Designing a nanobody against a Hyphomicrobiales DUF937 protein

A leucine at the end of a helix lies at the heart of this site on the target, a DUF937 domain-containing protein from Hyphomicrobiales. All structures and binding changes described here were predicted by computer, and none was measured in the lab.

Target sequence, possibly one domain of the protein: MGILDGLLGNVLSALKGQGSSPEALGETLNKALANTQFGSLDGVLSQLQSSGLGTQVASWLGQGDNLPISADELRSALGNEQLQKLGTQLGIPMDQVGELLAKVLPPTVDKLSPDGMLKPPIGPTPG

Starting nanobody: EVQLVESGGGLVQAGGSLRLSCVASGITLRNGAQAWYRQPPGNERDWVATIRRTMTFYADSVKGRFTVSRDNAKNTLYLQMNSLEPEDTATYYCWDKAFDIWGQGTLVTVSS

This is the structural model for those sequences.
């Protein structure tokens, strides 16, 4: 059985808190990515940077709003072979993996803790 | 208590170099995401560089001139700034993503 079933239904369930915290989703994606050449979420981020999308990735790791990424940009950067492997691990068709990642990567990366554990935000007041 | 303290700022002539340090207390920087931001006088804070684990990211305006790094044994984040230009004049802040905390900043002034 796939780690995620269906595109929107499983994403919404994961986001709504049934083991669906950003850390849990990040762990799920990391496990699925382990059998791709990327190896992990960090491997995906490195590939996106190498493909000219580093500004988007940096926005997800930084303070403030996340820049979007499109499914086409993800397909172009990650390649169909690896998206097929990821789709197999997630239990979704390859042609939907780009759309899934476009929706979940920015918030998932934005919320990851250093060790994969989400900590509640400490107030929003720099300075 | 959790604290980030920047140092290493100062006055430097255009073309010069500085290395900024950000020492963390109360948190461990290892494997996390940290960033340098800068606030030019009278302007909003701008992103400069980010490190997560071993990956580094840079704003276009500093690529090739600045290098972010981290010494995990010293729990210290660095920003090596080379080929400085007057537009690099700003207060530089370090930021830790996991705790969403900022240092107090260190002023860098680049003169012509």
């Amino acid at each position: 059985m796939g780690i995620l079933d269906g595109l929107l239904g499983n994403v919404l369930s994961a986001l709504k808190g049934q083991g669906s915290s950003p850390e849990a989703l990040g762990e799920t994606l990391n496990k699925a990515l382990a059998n791709t050449q990327f190896g992990s979420l960090d491997g995906v981020l490195s590939q996106l940077q190498s493909s000219g999308l580093g500004t988007q990735v940096a926005s997800w790791l930084g303070q403030g709003d996340n820049l979007p990424i499109s499914a086409d940009e993800l397909r172009s950067a990650l390649g169909n072979e690896q998206l097929q492997k990821l789709g197999t691990q997630l239990g979704i068709p390859m042609d939907q993996v780009g759309e899934l990642l476009a929706k979940v990567l920015p918030p998932t990366v934005d919320k990851l803790s250093p060790d994969g554990m989400l900590k509640p935000p400490i107030g929003p007041t720099p300075g | 208590e959790v604290q980030l303290v920047e140092s290493g700022g100062g006055l430097v002539q255009a073309g010069g170099s500085l290395r900024l340090s950000c020492v963390a207390s109360g948190i461990t920087l290892r494997n996390g995401a940290q960033a340098w931001y800068r606030q030019p006088p009278g302007n909003e804070r701008d992103w400069v560089a980010t490190i997560r684990r071993t990956m580094t990211f840079y704003a276009d305006s500093v690529k090739g001139r600045f290098t972010v790094s981290r010494d995990n044994a010293k729990n210290t984040l660095y920003l090596q700034m080379n080929s400085l230009e007057p537009e690099d004049t700003a207060t530089y802040y370090c930021w830790d993503k996991a705790f969403d905390i900022w240092g107090q900043g260190t002023l860098v002034t680049v003169s012509s």

Residues are numbered sequentially along each chain, without an antibody numbering scheme. That leucine, target L61, began in contact with T50, R52 and F57 of the binder's CDR2 loop and K97 of its CDR3. Binder R52 and R53 formed salt bridges with target D42, and K97 formed one with target D110. Each variant was made from and compared with the best design so far, called the template.

(1) When it came to T28M, predicted binding got worse. The threonine, in CDR1, had no lasting contact with the target, and with methionine the complex could not be modelled with confidence. The contacts offered no explanation, and the starting design remained the template.

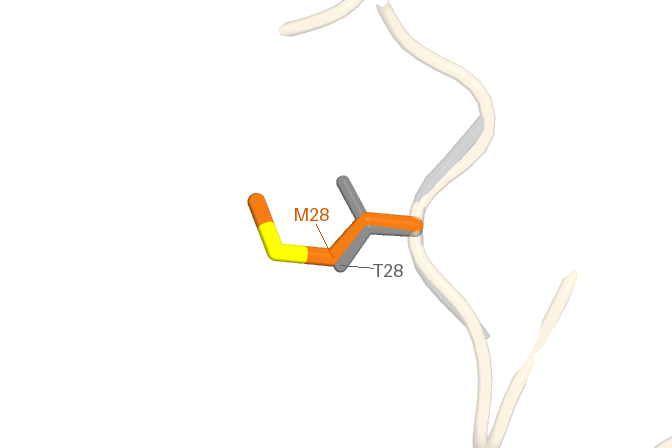
T28M laid onto the earlier pose, with the old side chain gray and the new one orange; target residues, blue in these close-ups, are too distant to be drawn. Each close-up shows one of several predicted models, with close polar atoms joined by dashes; only those that persist from model to model count as bonds in the text.

(2) The modelled interaction of the D100Q variant lost a great deal of strength against the template. The CDR3 aspartate had only grazed target Q63, yet the longer, neutral glutamine left no reliable pose. So faint a contact could not account for the loss.

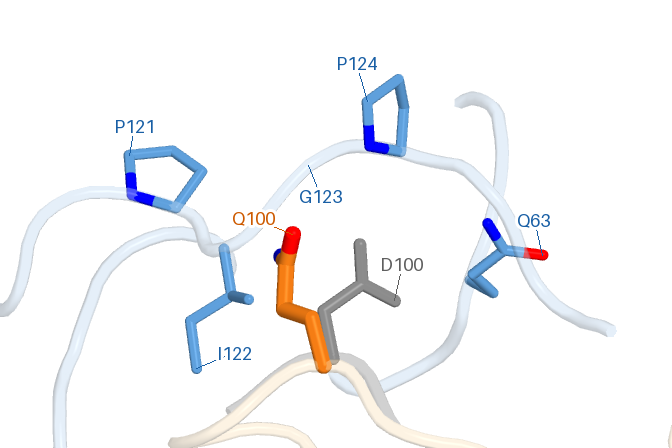
D100Q laid onto the earlier pose, with target Q63 and P121 to P124.

(3) By the model's reckoning, the F99I variant was about as good a binder as the template. The CDR3 phenylalanine had rested against target I122, while the smaller isoleucine found no consistent partner. That contact apparently counted for little in this pose, and F99 was kept.

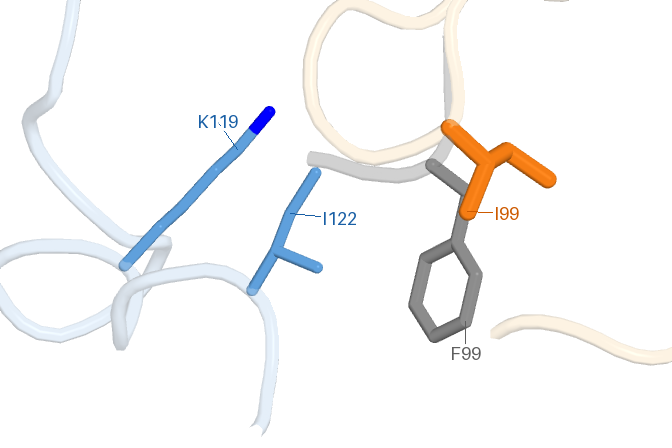
F99I with target K119 and I122.

(4) Next, R53G+F99E+D100Y was examined, and predicted binding was greatly diminished. No dependable pose emerged. The changes removed the arginine that paired with target D42, put a charge where phenylalanine had met target I122, and set a bulky ring where aspartate had brushed target Q63. Any of them could have been responsible.

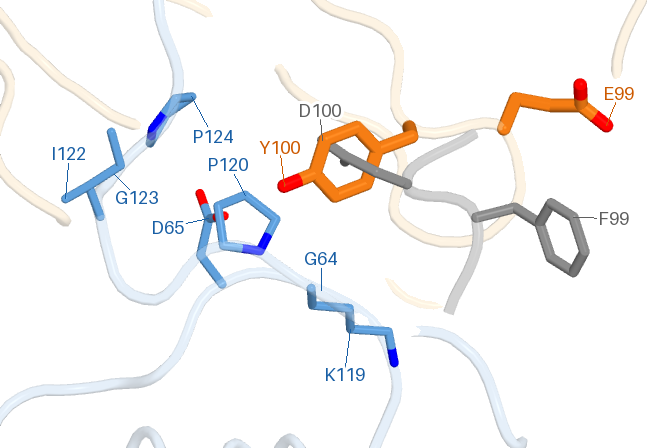
D100Y and F99E with target G64, D65, K119, P120 and I122 to P124.

(5) With T28M+R52W+T56L, predicted binding got far better. The pose shifted. In CDR2, R52 had bridged to target D42 and leaned on L61; the tryptophan gave up the salt bridge and nestled against target L45, L61, V109, L112 and S113, a mostly hydrophobic patch suited to a broad ring. M28, where threonine had been idle, lay against target M117 and K119 and made a backbone-to-backbone hydrogen bond with M117. L56 kept the threonine's backbone hydrogen bond to target Q49.

Elsewhere, binder A33 reached target L61, both A33 and K97 gained hydrogen bonds to target S113, and a few packing contacts lapsed. The tryptophan's burial was a plausible cause, especially as T28M alone had hurt, but neither R52W nor T56L was tried alone. All three changes entered the template.

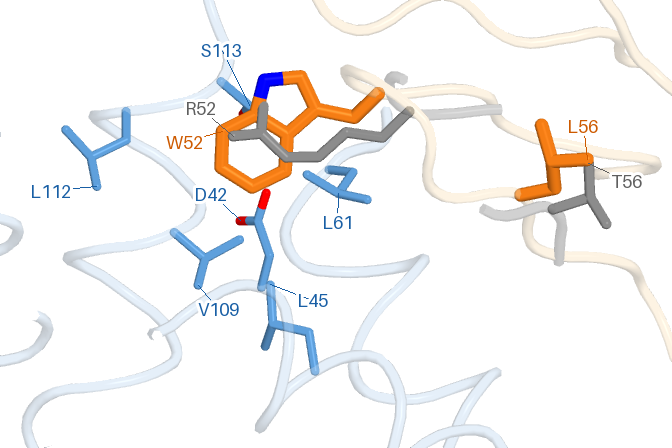
R52W and T56L with target D42, L45, L61, V109, L112 and S113.

(6) The interaction predicted for the R53H variant was far weaker than the template's. The CDR2 arginine had formed a salt bridge with target D42, and with histidine no trustworthy pose was found. Histidine is shorter and mostly uncharged, so it probably could not replace that pairing.

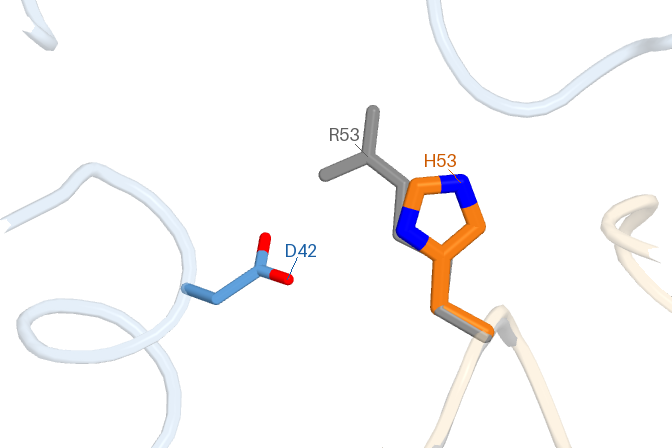
R53H laid onto the earlier pose, with target D42.

(7) By the model's reckoning, the W95H variant was a weaker binder than the template. The CDR3 tryptophan had covered target G62 and Q63, whereas histidine reached only Q63. Binder W47 picked up target T55, but the backbone bond between binder A33 and target S113 disappeared. The larger ring seemed to help seat the binder against this target loop.

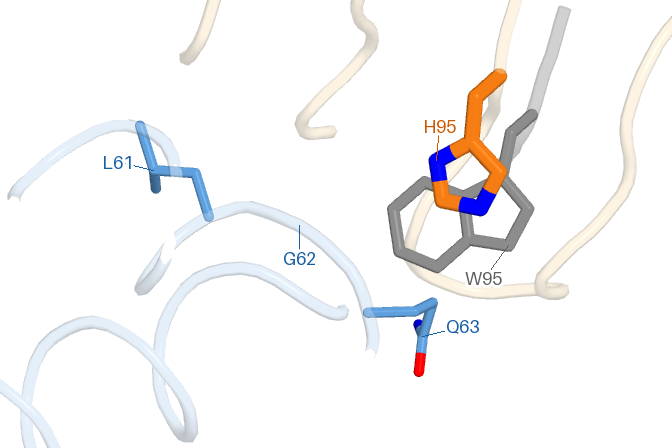
W95H with target L61, G62 and Q63.

(8) Here F99L was examined, and modelled binding was diminished. In the shifted pose, F99 lay across target G116, M117 and L118, while leucine only skimmed L118. Unlike in variant 3, the ring now had a stretch of loop to cover, which may explain why a smaller side chain carried a cost.

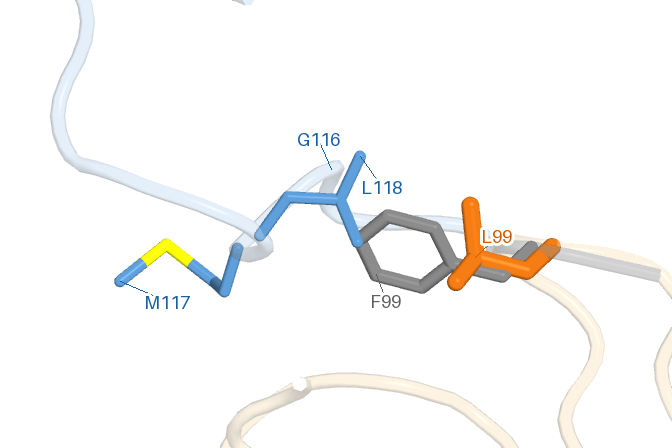
F99L with target G116, M117 and L118.

(9) As for A98G, predicted binding stayed about where it was. The CDR3 alanine had pressed on target P114, and glycine only brushed P114, D115 and G116. New packing of binder R53 and K97 on target D42 and D110, respectively, may have offset the missing methyl group. The template kept A98.

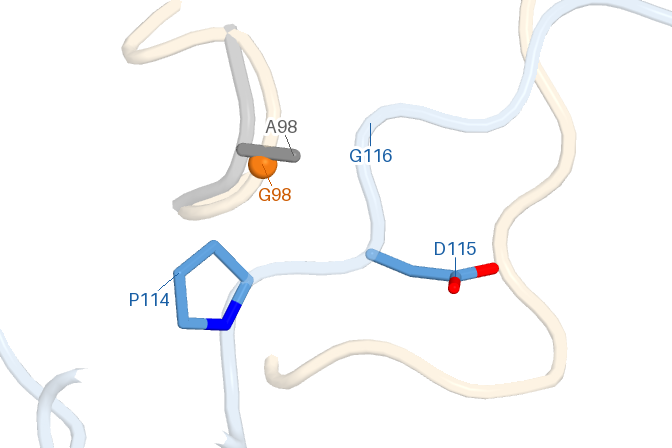
A98G with target P114, D115 and G116.

(10) The modelled interaction of the M55L variant gained strength over the template. Both side chains at this CDR2 position sat against target D42 and L45, so the contacts did not explain the gain. The branched, less flexible leucine may simply have fitted that helix face more snugly. M55L was carried forward.

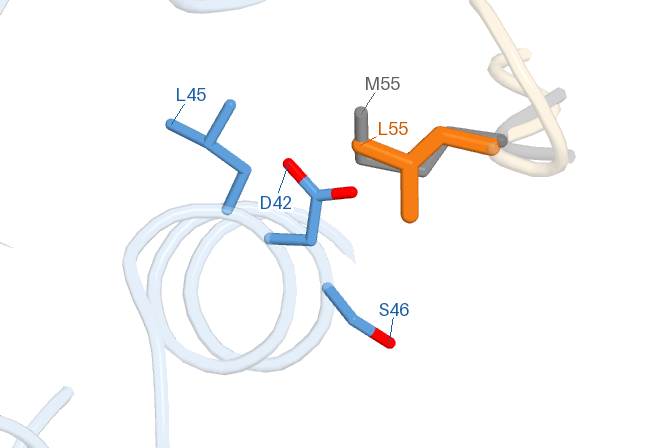
M55L with target D42, L45 and S46.

(11) The model judged the K97R variant a much weaker binder than the template. Lysine had hydrogen-bonded to target S113 and the backbones of W60 and D110, bridged to the D110 side chain, and packed against L61, S113 and P114. Arginine kept much of this, including the salt bridge, but traded the W60 bond for one to target G62 and lost P114. Binder A33 also lost its hold on target L61 and S113. The charge was unchanged, so the wider tip of arginine probably fitted this enclosed spot poorly.

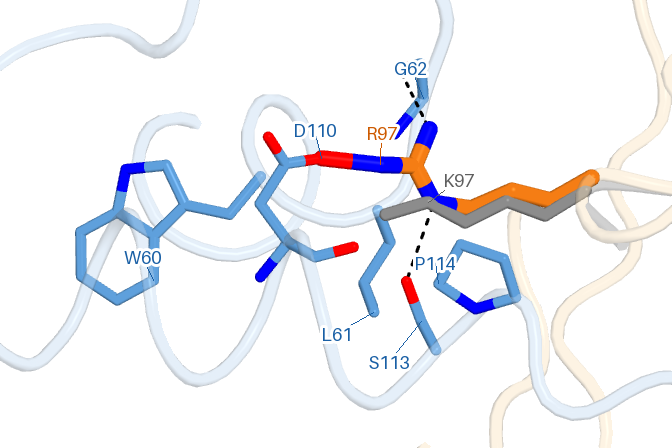
K97R with target W60, L61, G62, D110, S113 and P114.

(12) Here D100N was examined, and predicted binding was essentially unaffected. Asparagine, like aspartate, just grazed target Q63, while binder R30 gained contact with target M117. The negative charge seemed dispensable on this template. Length might have mattered for the earlier glutamine, though that was tried on a different design. D100 was retained.

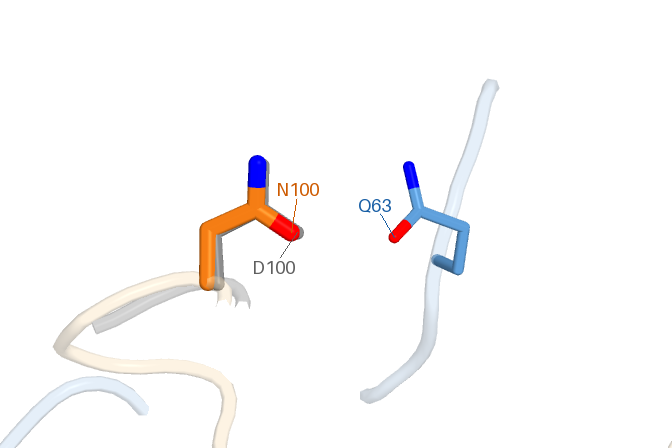
D100N with target Q63.

(13) When it came to I27F, predicted binding got better. The CDR1 isoleucine had only skirted target M117, L118 and K119, whereas phenylalanine settled on L118. Binder R30 gained packing on target D115 and M117 and a salt bridge with D115, although binder F99 lost M117. The ring's longer hydrophobic reach probably helped draw CDR1 onto this loop. I27F joined the template.

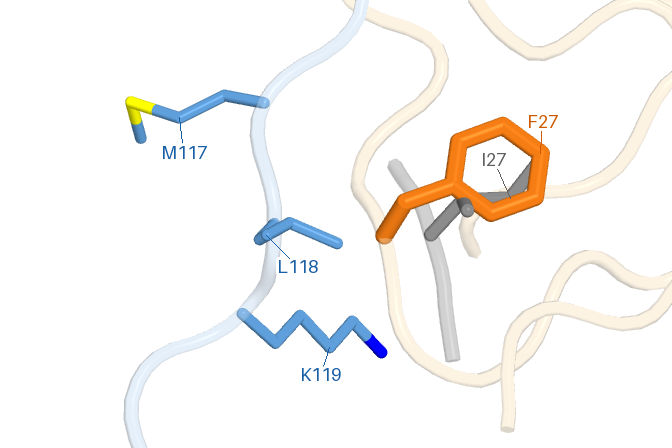
I27F with target M117, L118 and K119.

(14) The computed interaction of the F27L+R30K+F57N variant lost much strength against the template. L27 no longer rested firmly on target L118. K30 barely reached target D115, giving up the arginine's salt bridge, hydrogen bond and packing. In CDR2, N57 stayed against target Q49 and G54 and hydrogen-bonded to the G54 backbone, but lost the phenylalanine's hydrophobic contacts with target V57 and L61. Every change shed contacts, so none could be singled out.

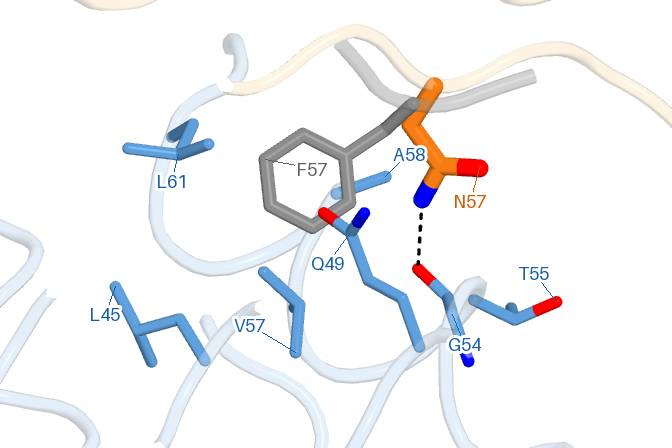
F57N with target L45, Q49, G54, T55, V57, A58 and L61.

(15) By the model's reckoning, the G26K+W52F+A98L variant bound more weakly than the template. The pose shifted. In CDR1, K26 lost the glycine's backbone bond with target K119 and only brushed target P124 and T125. F52 kept target L61 and S113 but fell short of L45 and L112, while L98, like alanine, met target P114. Binder F27, M28 and R30 each lost a contact too. A less well filled hydrophobic patch or a displaced CDR1 could have been the cause.

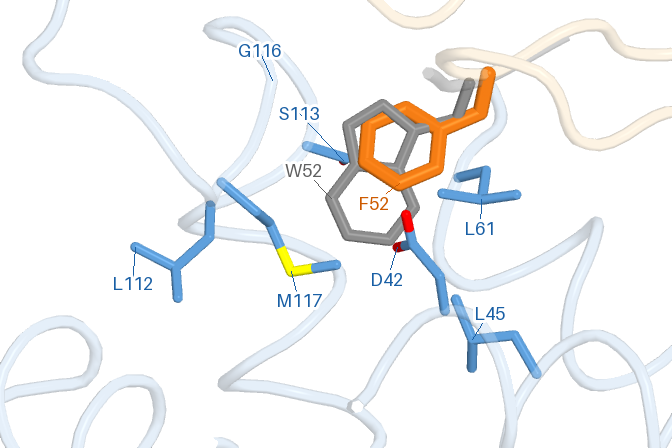
W52F with target D42, L45, L61, L112, S113, G116 and M117.

(16) Here F99R was examined, and modelled binding was sharply diminished. Phenylalanine had lain on target G116 and L118, but arginine held no stable contact. Binder G26 and M28 lost their backbone bonds to target K119 and M117, and binder F27 came off L118. New contacts with target S113 and G116 did not compensate. The ring in CDR3 thus appeared to hold the target loop where CDR1 could grip it.

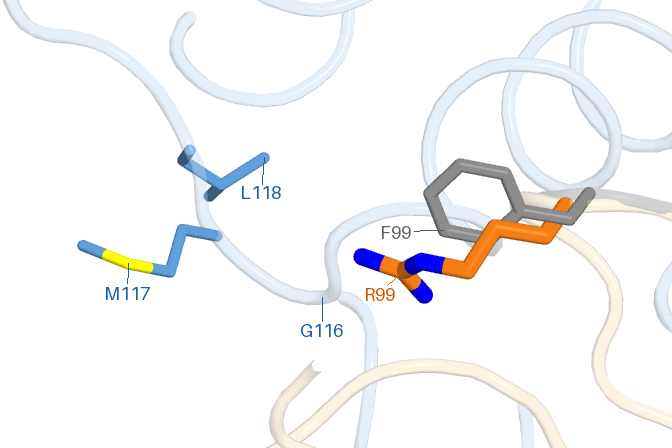
F99R with target G116, M117 and L118.

(17) With F99H, predicted binding got worse. Histidine also failed to take over the packing on target G116 and L118, and the same CDR1 contacts vanished, although binder W52 gained a hydrogen bond to the target S113 backbone. A small, polar ring was apparently no substitute for a hydrophobic one.

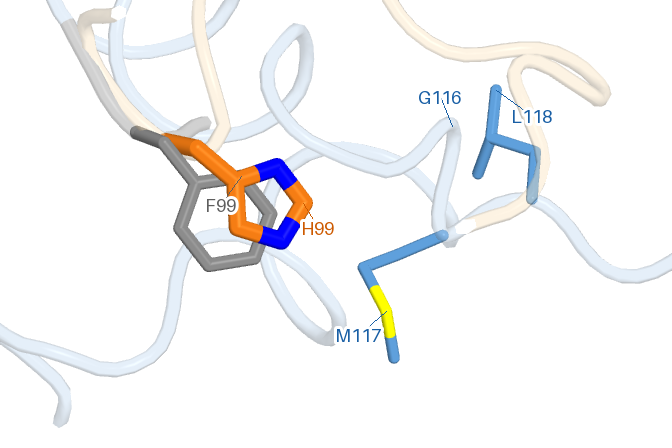
F99H with target G116, M117 and L118.

(18) The interaction modelled for the L55S+A98R+F99Y variant was far weaker than the template's. S55 lost the leucine's contact with target L45 and scarcely met D42, while R98 still lay against target P114. Y99 kept none of the phenylalanine's contacts, and CDR1 again lost its grip on target M117 to K119. This echoed variants 16 and 17, but with three changes at once the tyrosine's share of the loss was uncertain.

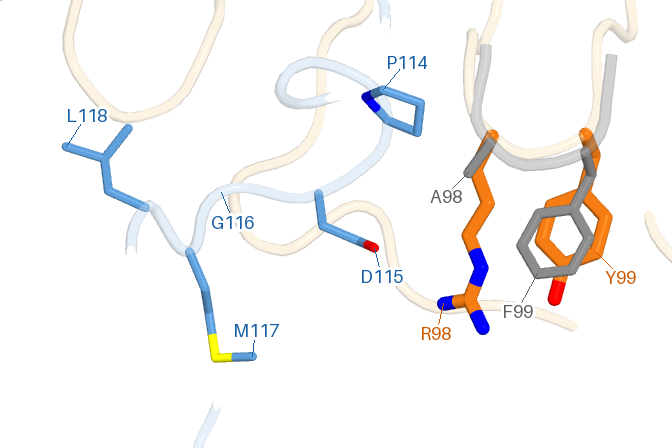
A98R and F99Y with target P114 to L118.

The best design overall was variant 13, which carried I27F+T28M+R52W+M55L+T56L. It had a confidently modelled interface and was predicted to bind far better than the starting nanobody.

Final sequence: EVQLVESGGGLVQAGGSLRLSCVASGFMLRNGAQAWYRQPPGNERDWVATIWRTLLFYADSVKGRFTVSRDNAKNTLYLQMNSLEPEDTATYYCWDKAFDIWGQGTLVTVSS

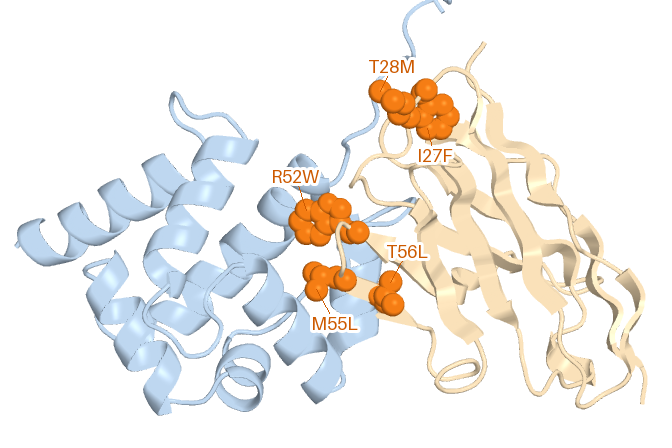
The final complex, with the target pale blue, the binder pale orange and the side chains that differ from the start as orange spheres.

For this target, the predictions favored hydrophobic cover around its L61, flanked by well-placed positive charges. In the binder, that meant tryptophan at 52 and phenylalanine at 57, both judged only in combined changes, with leucine at 55 against target L45 and tryptophan at 95 over target G62 and Q63. Arginine at 53 suited target D42, and lysine specifically at 97 suited target D110 and the nearby backbone.

On the target loop from D115 to K119, the predictions favored phenylalanines at binder positions 27 and 99, both against L118. They were accompanied by backbone hydrogen bonds from binder G26 and M28 and a salt bridge from binder R30. Binder position 98 tolerated glycine, and position 100 asparagine. The predictions argued against histidine at 53 or 95, arginine at 97, glutamine at 100 in the starting design and, once the target loop was engaged, a smaller, polar or charged side chain at 99.